# Fitting a minibinder to the helix and loop surface of YqgF

The site on pre-16S rRNA-processing nuclease YqgF from Chloroflexota poses a problem of mixed chemistry. Nonpolar side chains from a helix, a strand and the connecting loop lie among polar and charged groups. A binder has to cover the former while leaving the latter with water or a partner.

Target sequence: MRILSVDHGEKRIGIAISDPTQTIASPLMVIKHVSRMIDAAQVAEVANQNEVELIIIGQSYDEEGKPNLAGRRAGRFADELKNQNKYSN

Starting minibinder, 94 residues: SVEAAPGRRVSAEVDGRTLTLVAARVRDGKRRVPAALAYLDGEEVLRLRIRSSDPAAIFQDIIERMPPEVLRLVDKAFERKAFRKAFFEILKAR

Structure prediction before any mutation:
Amino acid sequence: MRILSVDHGEKRIGIAISDPTQTIASPLMVIKHVSRMIDAAQVAEVANQNEVELIIIGQSYDEEGKPNLAGRRAGRFADELKNQNKYSN
Amino acid sequence: SVEAAPGRRVSAEVDGRTLTLVAARVRDGKRRVPAALAYLDGEEVLRLRIRSSDPAAIFQDIIERMPPEVLRLVDKAFERKAFRKAFFEILKAR
Repeated sequence: MRILSVDHGEKRIGIAISDPTQTIASPLMVIKHVSRMIDAAQVAEVANQNEVELIIIGQSYDEEGKPNLAGRRAGRFADELKNQNKYSN
Repeated sequence: SVEAAPGRRVSAEVDGRTLTLVAARVRDGKRRVPAALAYLDGEEVLRLRIRSSDPAAIFQDIIERMPPEVLRLVDKAFERKAFRKAFFEILKAR
């Protein structure tokens, strides 16, 4: 089982992938941000092409342990990615 | 509506406009080369020669060169799963 790690940024989305044993991860690609909808579709397609079963999206928190602006963006991205798989086969 | 083509095209009606993406071979002098084309209401708004075998790279090239007003329509069309799948599938066939 391979894991896809997503570093969601304002302008760029970094994608890394693990080997099948989940021992090491290496950079796979960087996506330029376009929209939450298009970005999520691209990440989902990358995951599908690499037979990934788990996608991990990084979170960011403020000093009080609450999501900061970047963490809220990552959360909304994660929600959109889930939504796109809502009607999948 | 979304046109899920086994060939090289996908279409959607978005905000009263018809958006079509085509992967085809086009003439470049005496040669035919692979290209991605986009049409809005039948008018060509993008012609991009495909220079990569990586669908992700091709996709990013298309998105990067798409006129902003057309890209807004693509974004809305991507709400439809059938359109998303067809869009990526035509890039794999080259």

In the starting model, binder helix 1 lies against target residues from Met29 to Gln42. Binder helix 2 covers the target's Val34, Met37, Ile38 and Ala41, and helix 3 extends to the target's Glu45 and Gln84.

All structures, gains, losses and neutral effects here are computed estimates, not measurements. Each variant is compared with the baseline, the best design up to that point.

## 1. E64L

E64L is predicted to strengthen binding and becomes the baseline. In binder helix 1, leucine gives up glutamate's salt bridge to target Lys32 but still rests against it. Elsewhere, hydrogen bonds form to target Gln42 and the Lys32 backbone, and binder Ile63 reaches target Ile38, suggesting that the helix seats better.

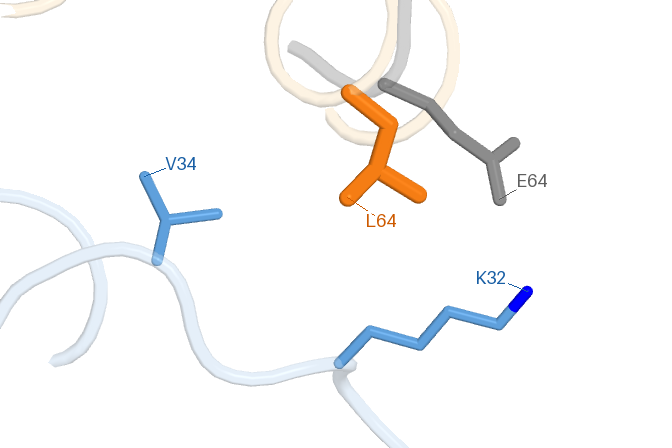
E64L beside target Lys32 and Val34, with the old side chain gray, the new one orange and target residues blue. In every panel, a dashed line is a polar contact in that particular model; a bond that most other predictions lack is treated as absent in the text.

## 2. E79P+K81E+R84A

Predicted binding is greatly reduced by E79P+K81E+R84A, and the baseline stands. The original residues touch target Met37, the Tyr87 backbone and Gln84, respectively, whereas the variant has no reliable placement. Proline may distort binder helix 2, though its effect is not isolated.

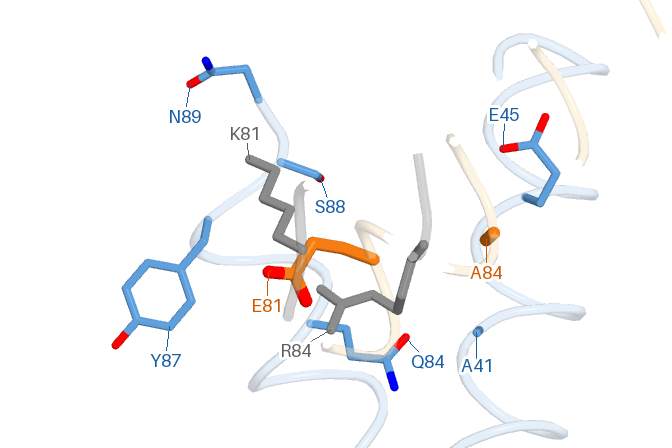
K81E and R84A overlaid on the baseline pose, near target Gln84 and Tyr87.

## 3. I50K+A56V+E79Y

I50K+A56V+E79Y gives a better predicted binder, and all three edits carry forward. In binder helix 1, Val56 keeps alanine's contact with target Met29 and adds Glu45 and Val46, plausibly filling spare room. Binder Tyr79 takes over the contact with target Met37, while loop position 50 has no lasting partner. Packing also shifts elsewhere, with binder Pro55 gaining target Glu45 and binder Leu64 leaving target Lys32.

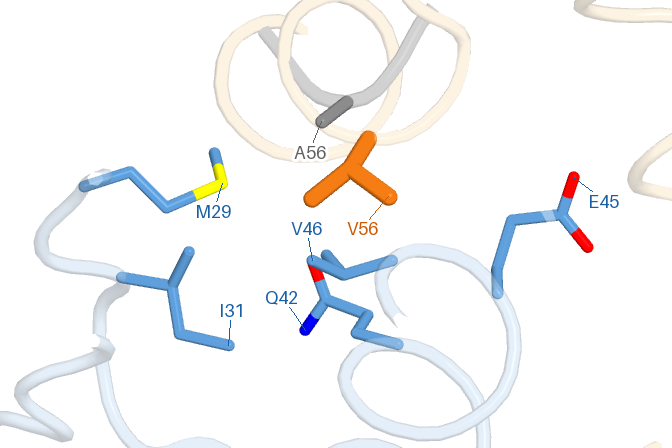
A56V among target Met29, Glu45 and Val46.

## 4. P55V+F78E+Y79E

The variant P55V+F78E+Y79E is predicted to bind far worse and is dropped. In the baseline, binder Pro55 meets target Glu45 and Gln49, and the two helix 2 rings together cover target Met37, Ile38 and Ala41. No dependable complex emerges, possibly because carboxylates suit that nonpolar patch poorly.

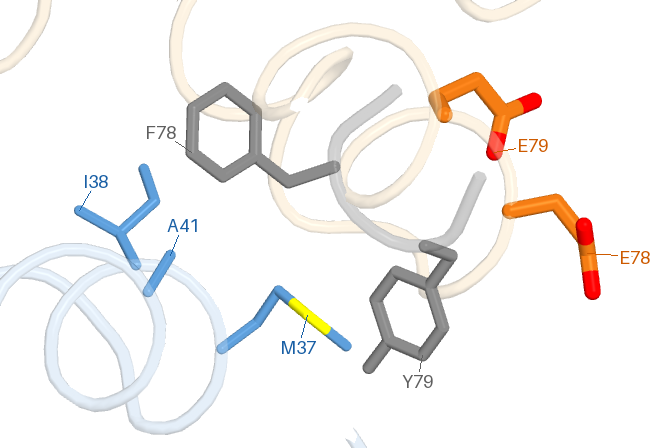
F78E and Y79E overlaid on the baseline pose, by target Met37, Ile38 and Ala41.

## 5. P55E

Alone, P55E is predicted to be very harmful, so proline stays. The edit replaces a compact ring in binder helix 1 that lies against target Glu45 and Gln49. The new arrangement is uncertain, but repulsion from Glu45 or loss of proline's rigidity could be responsible.

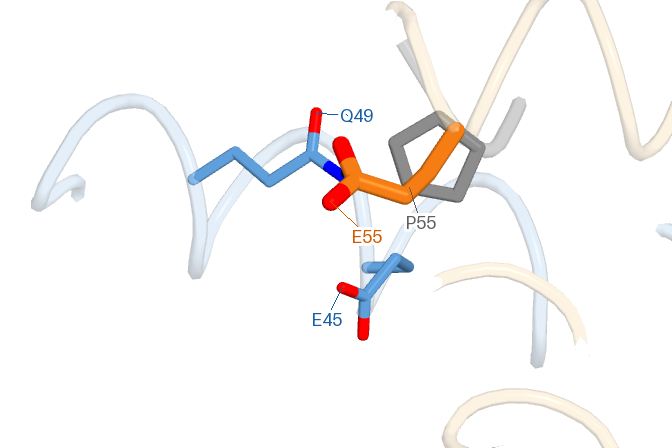
P55E next to target Glu45 and Gln49.

## 6. D54E+R84Q+F88Y

D54E+R84Q+F88Y sharply reduces predicted binding and is set aside. Binder Asp54 only grazes the target, whereas in helix 3 Arg84 meets target Gln84 and Phe88 covers target Ala41, Gln42 and Glu45. A tyrosine hydroxyl may be hard to accommodate there, but the variant yields no trustworthy geometry to confirm this.

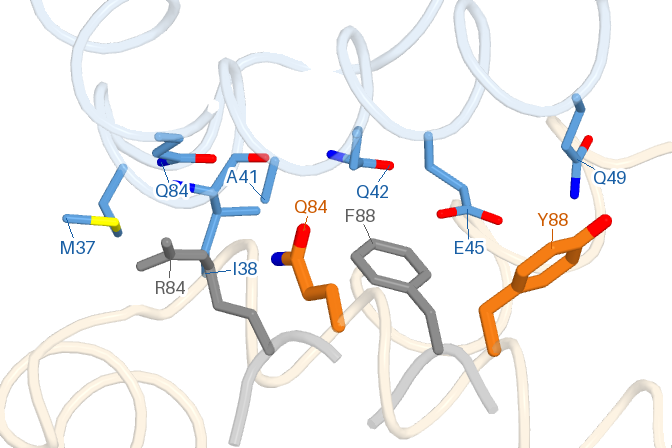
F88Y and R84Q on the baseline pose, with target Ala41, Gln42, Glu45 and Gln84.

## 7. F59S+I63V+L71E

A much poorer predicted binder results from F59S+I63V+L71E, and the baseline holds. Binder Phe59 ordinarily covers target Ile38 and Gln42, while binder Ile63 and Leu71 share target Val34. Smaller or charged replacements probably strip away this hydrophobic cover, and the variant finds no clear docking position.

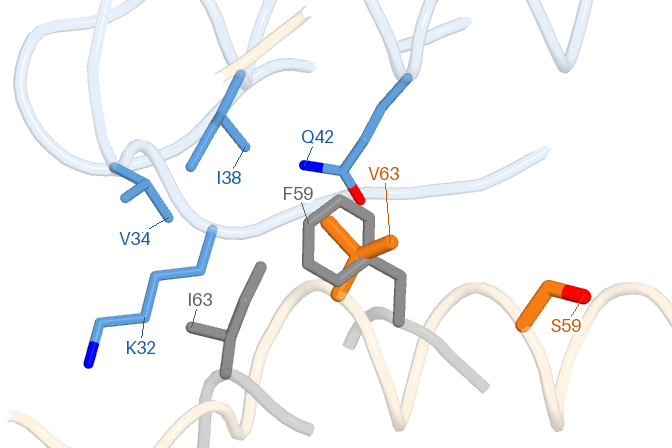
F59S and I63V on the baseline pose, near target Val34, Ile38 and Gln42.

## 8. V56F

V56F is predicted to weaken binding, so valine remains. The ring retains target Met29, Glu45 and Val46 and adds Gln49, but neighbouring binder Pro55 loses its hold on target Glu45 and Gln49. The extra bulk appears to displace useful helix 1 packing.

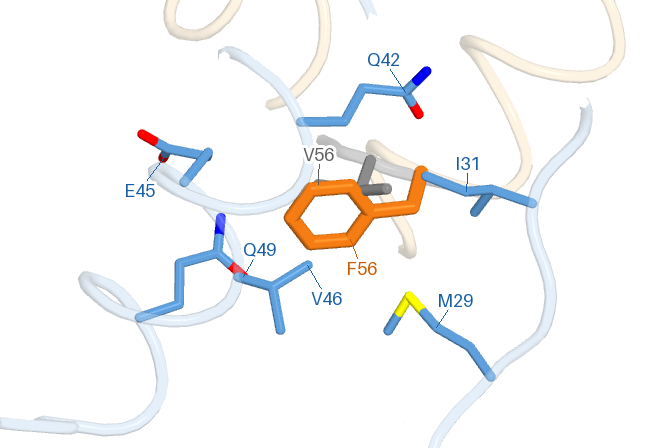
V56F among target Met29, Glu45, Val46 and Gln49.

## 9. D75S+R84E+F88L

With D75S+R84E+F88L, predicted binding falls steeply, and no edit is kept. Binder Asp75 in helix 2 normally hydrogen-bonds to target Ser35, and the other two positions support helix 3 against target Gln84 and the Ala41 region. The variant cannot be placed reliably. Serine's shorter reach, the charge reversal and the lost ring could each contribute.

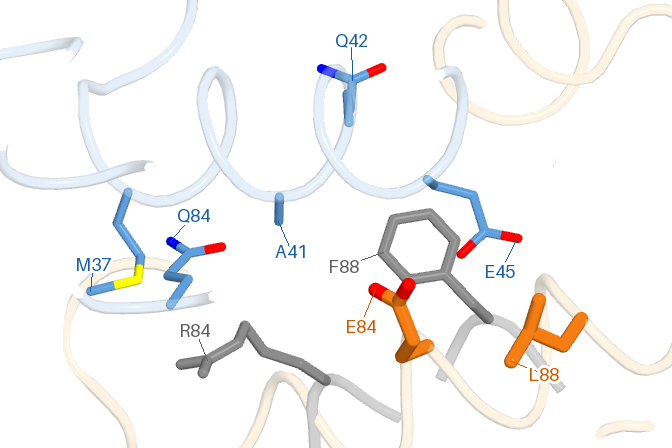
R84E and F88L superimposed on the baseline pose, with target Ala41, Glu45 and Gln84.

## 10. I63R

I63R makes a poorer predicted binder and is not adopted. Arginine preserves the helix 1 contact with target Val34 but also presses against target Lys32. Repulsion between the positive charges probably outweighs the added packing.

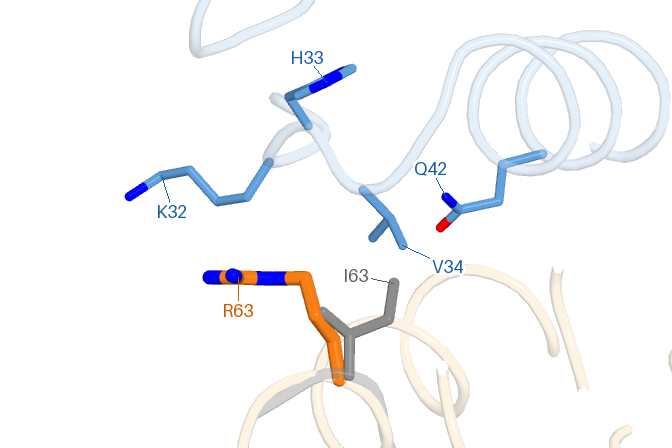
I63R beside target Lys32 and Val34.

## 11. F59M+D75E+L91V

F59M+D75E+L91V is predicted to bind much worse, leaving the baseline in place. Binder Met59 keeps target Gln42, and binder Glu75 still hydrogen-bonds to target Ser35 while adding Met37. Both positions lose target Ile38, however, and a new contact from binder Ile63 may not compensate. Binder position 91 has no persistent target contact in either form.

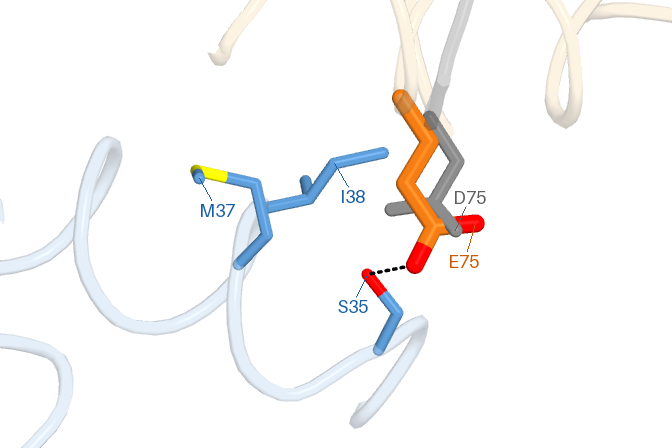
D75E near target Ser35, Met37 and Ile38.

## 12. V22A+L64D+K81S

Predicted binding is improved by V22A+L64D+K81S, which becomes the baseline. Binder Asp64 forms a salt bridge with target Lys32, which leucine no longer steadily touches. Binder positions 22 (strand 2) and 81 (helix 3) have no stable target partner before or after. The bridge is a plausible contributor, but it is not isolated, and the earlier gain on removing Glu64 suggests that side-chain length or context matters.

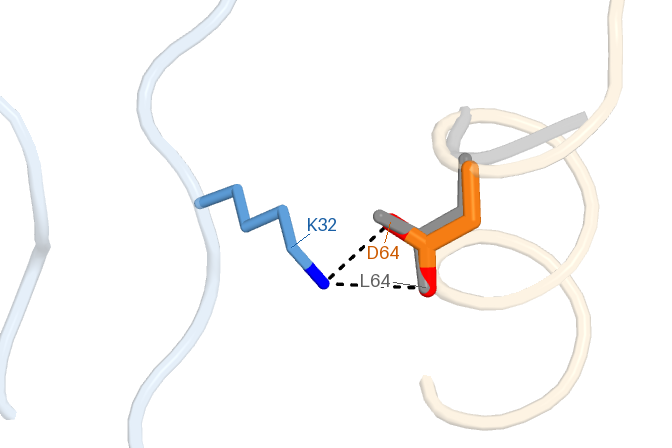
L64D with target Lys32.

## 13. Q60N+F78Y+F88W

Together, Q60N+F78Y+F88W are predicted to be strongly harmful and are discarded. Binder Gln60 in helix 1 hydrogen-bonds to target Gln42 and the Lys32 backbone, and both phenylalanines lie against target Ala41. No convincing complex is obtained. Although the edits look conservative, a shorter amide may not reach and larger rings may not fit.

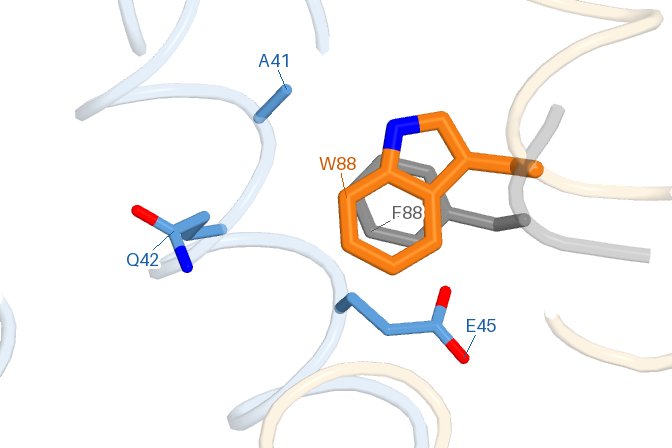
F88W by target Ala41, Gln42 and Glu45.

## 14. F59H+R84N+K92T

F59H+R84N+K92T is predicted to weaken binding greatly and is not retained. It puts a polar ring at the position covering target Ile38, shortens the side chain meeting target Gln84 and removes the lysine paired with target Glu45. With the binding mode unresolved, these possible costs cannot be separated.

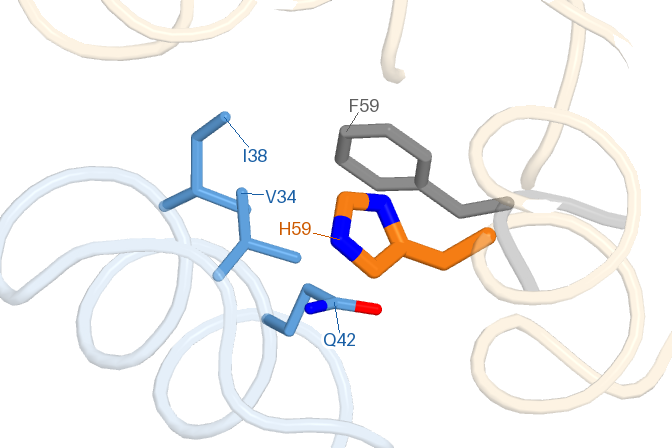
F59H overlaid on the baseline pose, near target Val34, Ile38 and Gln42.

## 15. L71M

L71M leaves predicted binding essentially unchanged, and the baseline keeps leucine. In binder helix 2, leucine sits against target Val34, while methionine only brushes Val34 and Ile38. A flexible nonpolar chain of similar size seems adequate.

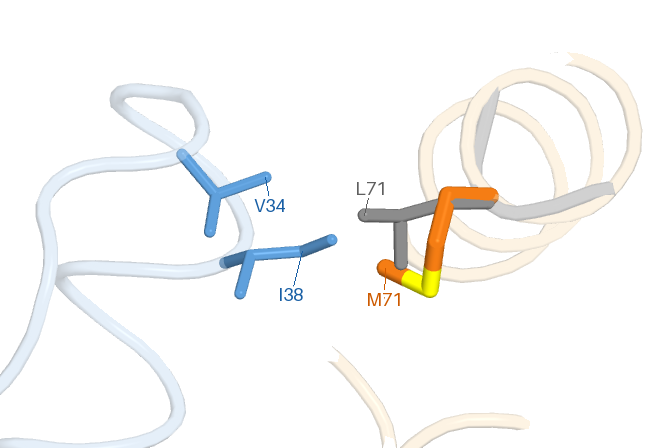
L71M beside target Val34 and Ile38.

## 16. D54Q+Q60A+V74A

The variant D54Q+Q60A+V74A is a far poorer predicted binder and goes no further. Binder Asp54 and Val74 only skim target Met29 and Ile38, respectively, whereas binder Gln60 rests on target Ile31 and links the Lys32 backbone with Gln42. Losing that amide is the likeliest cause, although the edits are combined and the resulting placement is uncertain.

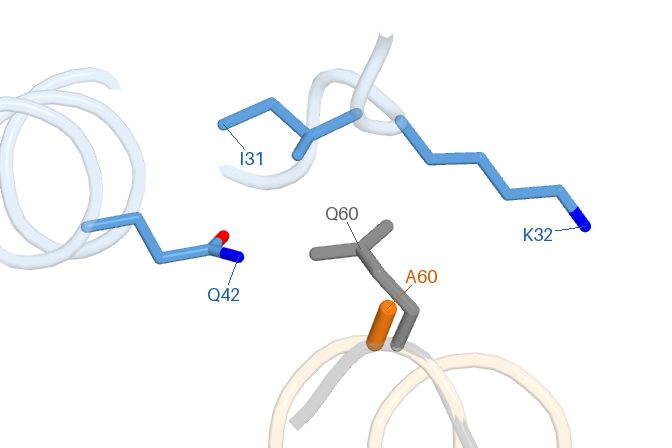
Q60A among target Ile31, Lys32 and Gln42.

## 17. D54S+Y79E+K92R

D54S+Y79E+K92R is predicted to be harmless but does not displace the baseline. Binder Arg92 preserves the salt bridge to target Glu45, binder Glu79 still meets target Met37, and binder Ser54 gives up only a glancing contact. This tolerance of Y79E points toward F78E or P55V as the trouble in variant 4.

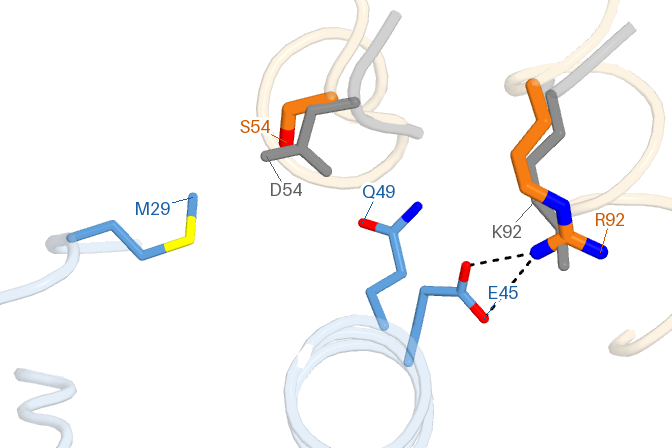
K92R and D54S with target Met29, Glu45 and Gln49.

## 18. L71Y

Predicted binding is greatly reduced by L71Y, so leucine is retained. Both side chains contact target Val34, and the contacts alone do not explain the loss. Since methionine is tolerated, the rigid, larger ring or its hydroxyl may fit poorly.

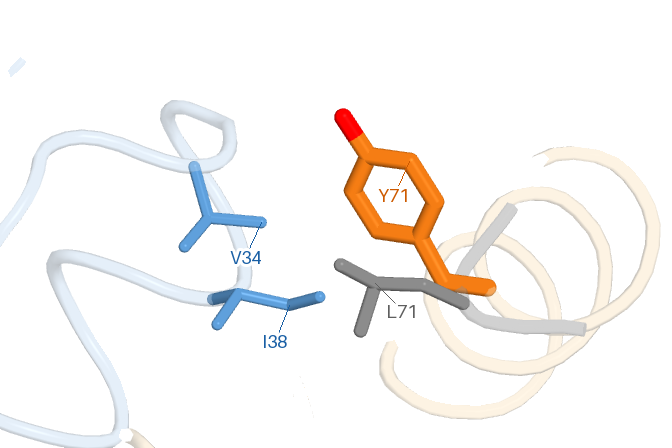
L71Y next to target Val34 and Ile38.

## The resulting design and the target's preferences

Variant 12 is the best overall and is predicted to bind far better than the start. It carries V22A+I50K+A56V+E64D+E79Y+K81S.

Final sequence: SVEAAPGRRVSAEVDGRTLTLAAARVRDGKRRVPAALAYLDGEEVLRLRKRSSDPVAIFQDIIDRMPPEVLRLVDKAFYRSAFRKAFFEILKAR

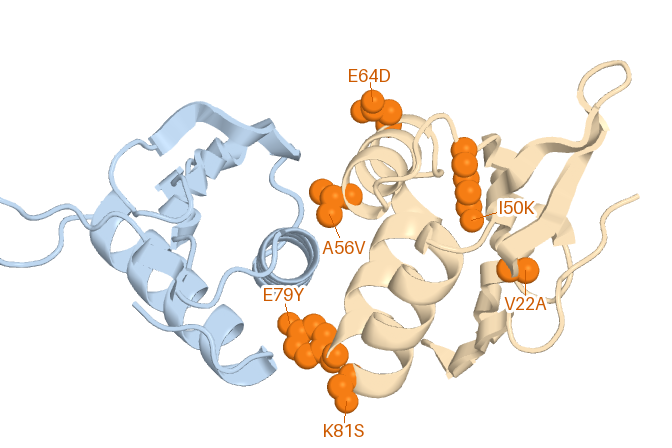
The final complex, with the target pale blue, the binder pale orange and side chains that differ from the start as orange spheres.

The predictions favor a nonpolar centre, with binder Phe59, Phe78 and Phe88 over the target helix around Ile38 and Ala41, although the evidence for those rings comes from combined edits. At target Val34, they favor isoleucine at binder position 63 and leucine or methionine at 71. Compact binder residues Pro55 and Val56 suit the surface around target Glu45.

Around this centre, the favored design pairs binder Gln60 with target Gln42 and the Lys32 backbone, binder Asp75 with target Ser35, and binder Asp64 with target Lys32. It keeps binder Arg84 against target Gln84, and either lysine or arginine at binder position 92 can serve target Glu45. Binder positions 54 and 79 appear more permissive.

On the binder, the predictions argue against glutamate at 55, arginine at 63, bulky rings at 56 or 71, and sets of edits that remove the central aromatic cover or the amide of Gln60.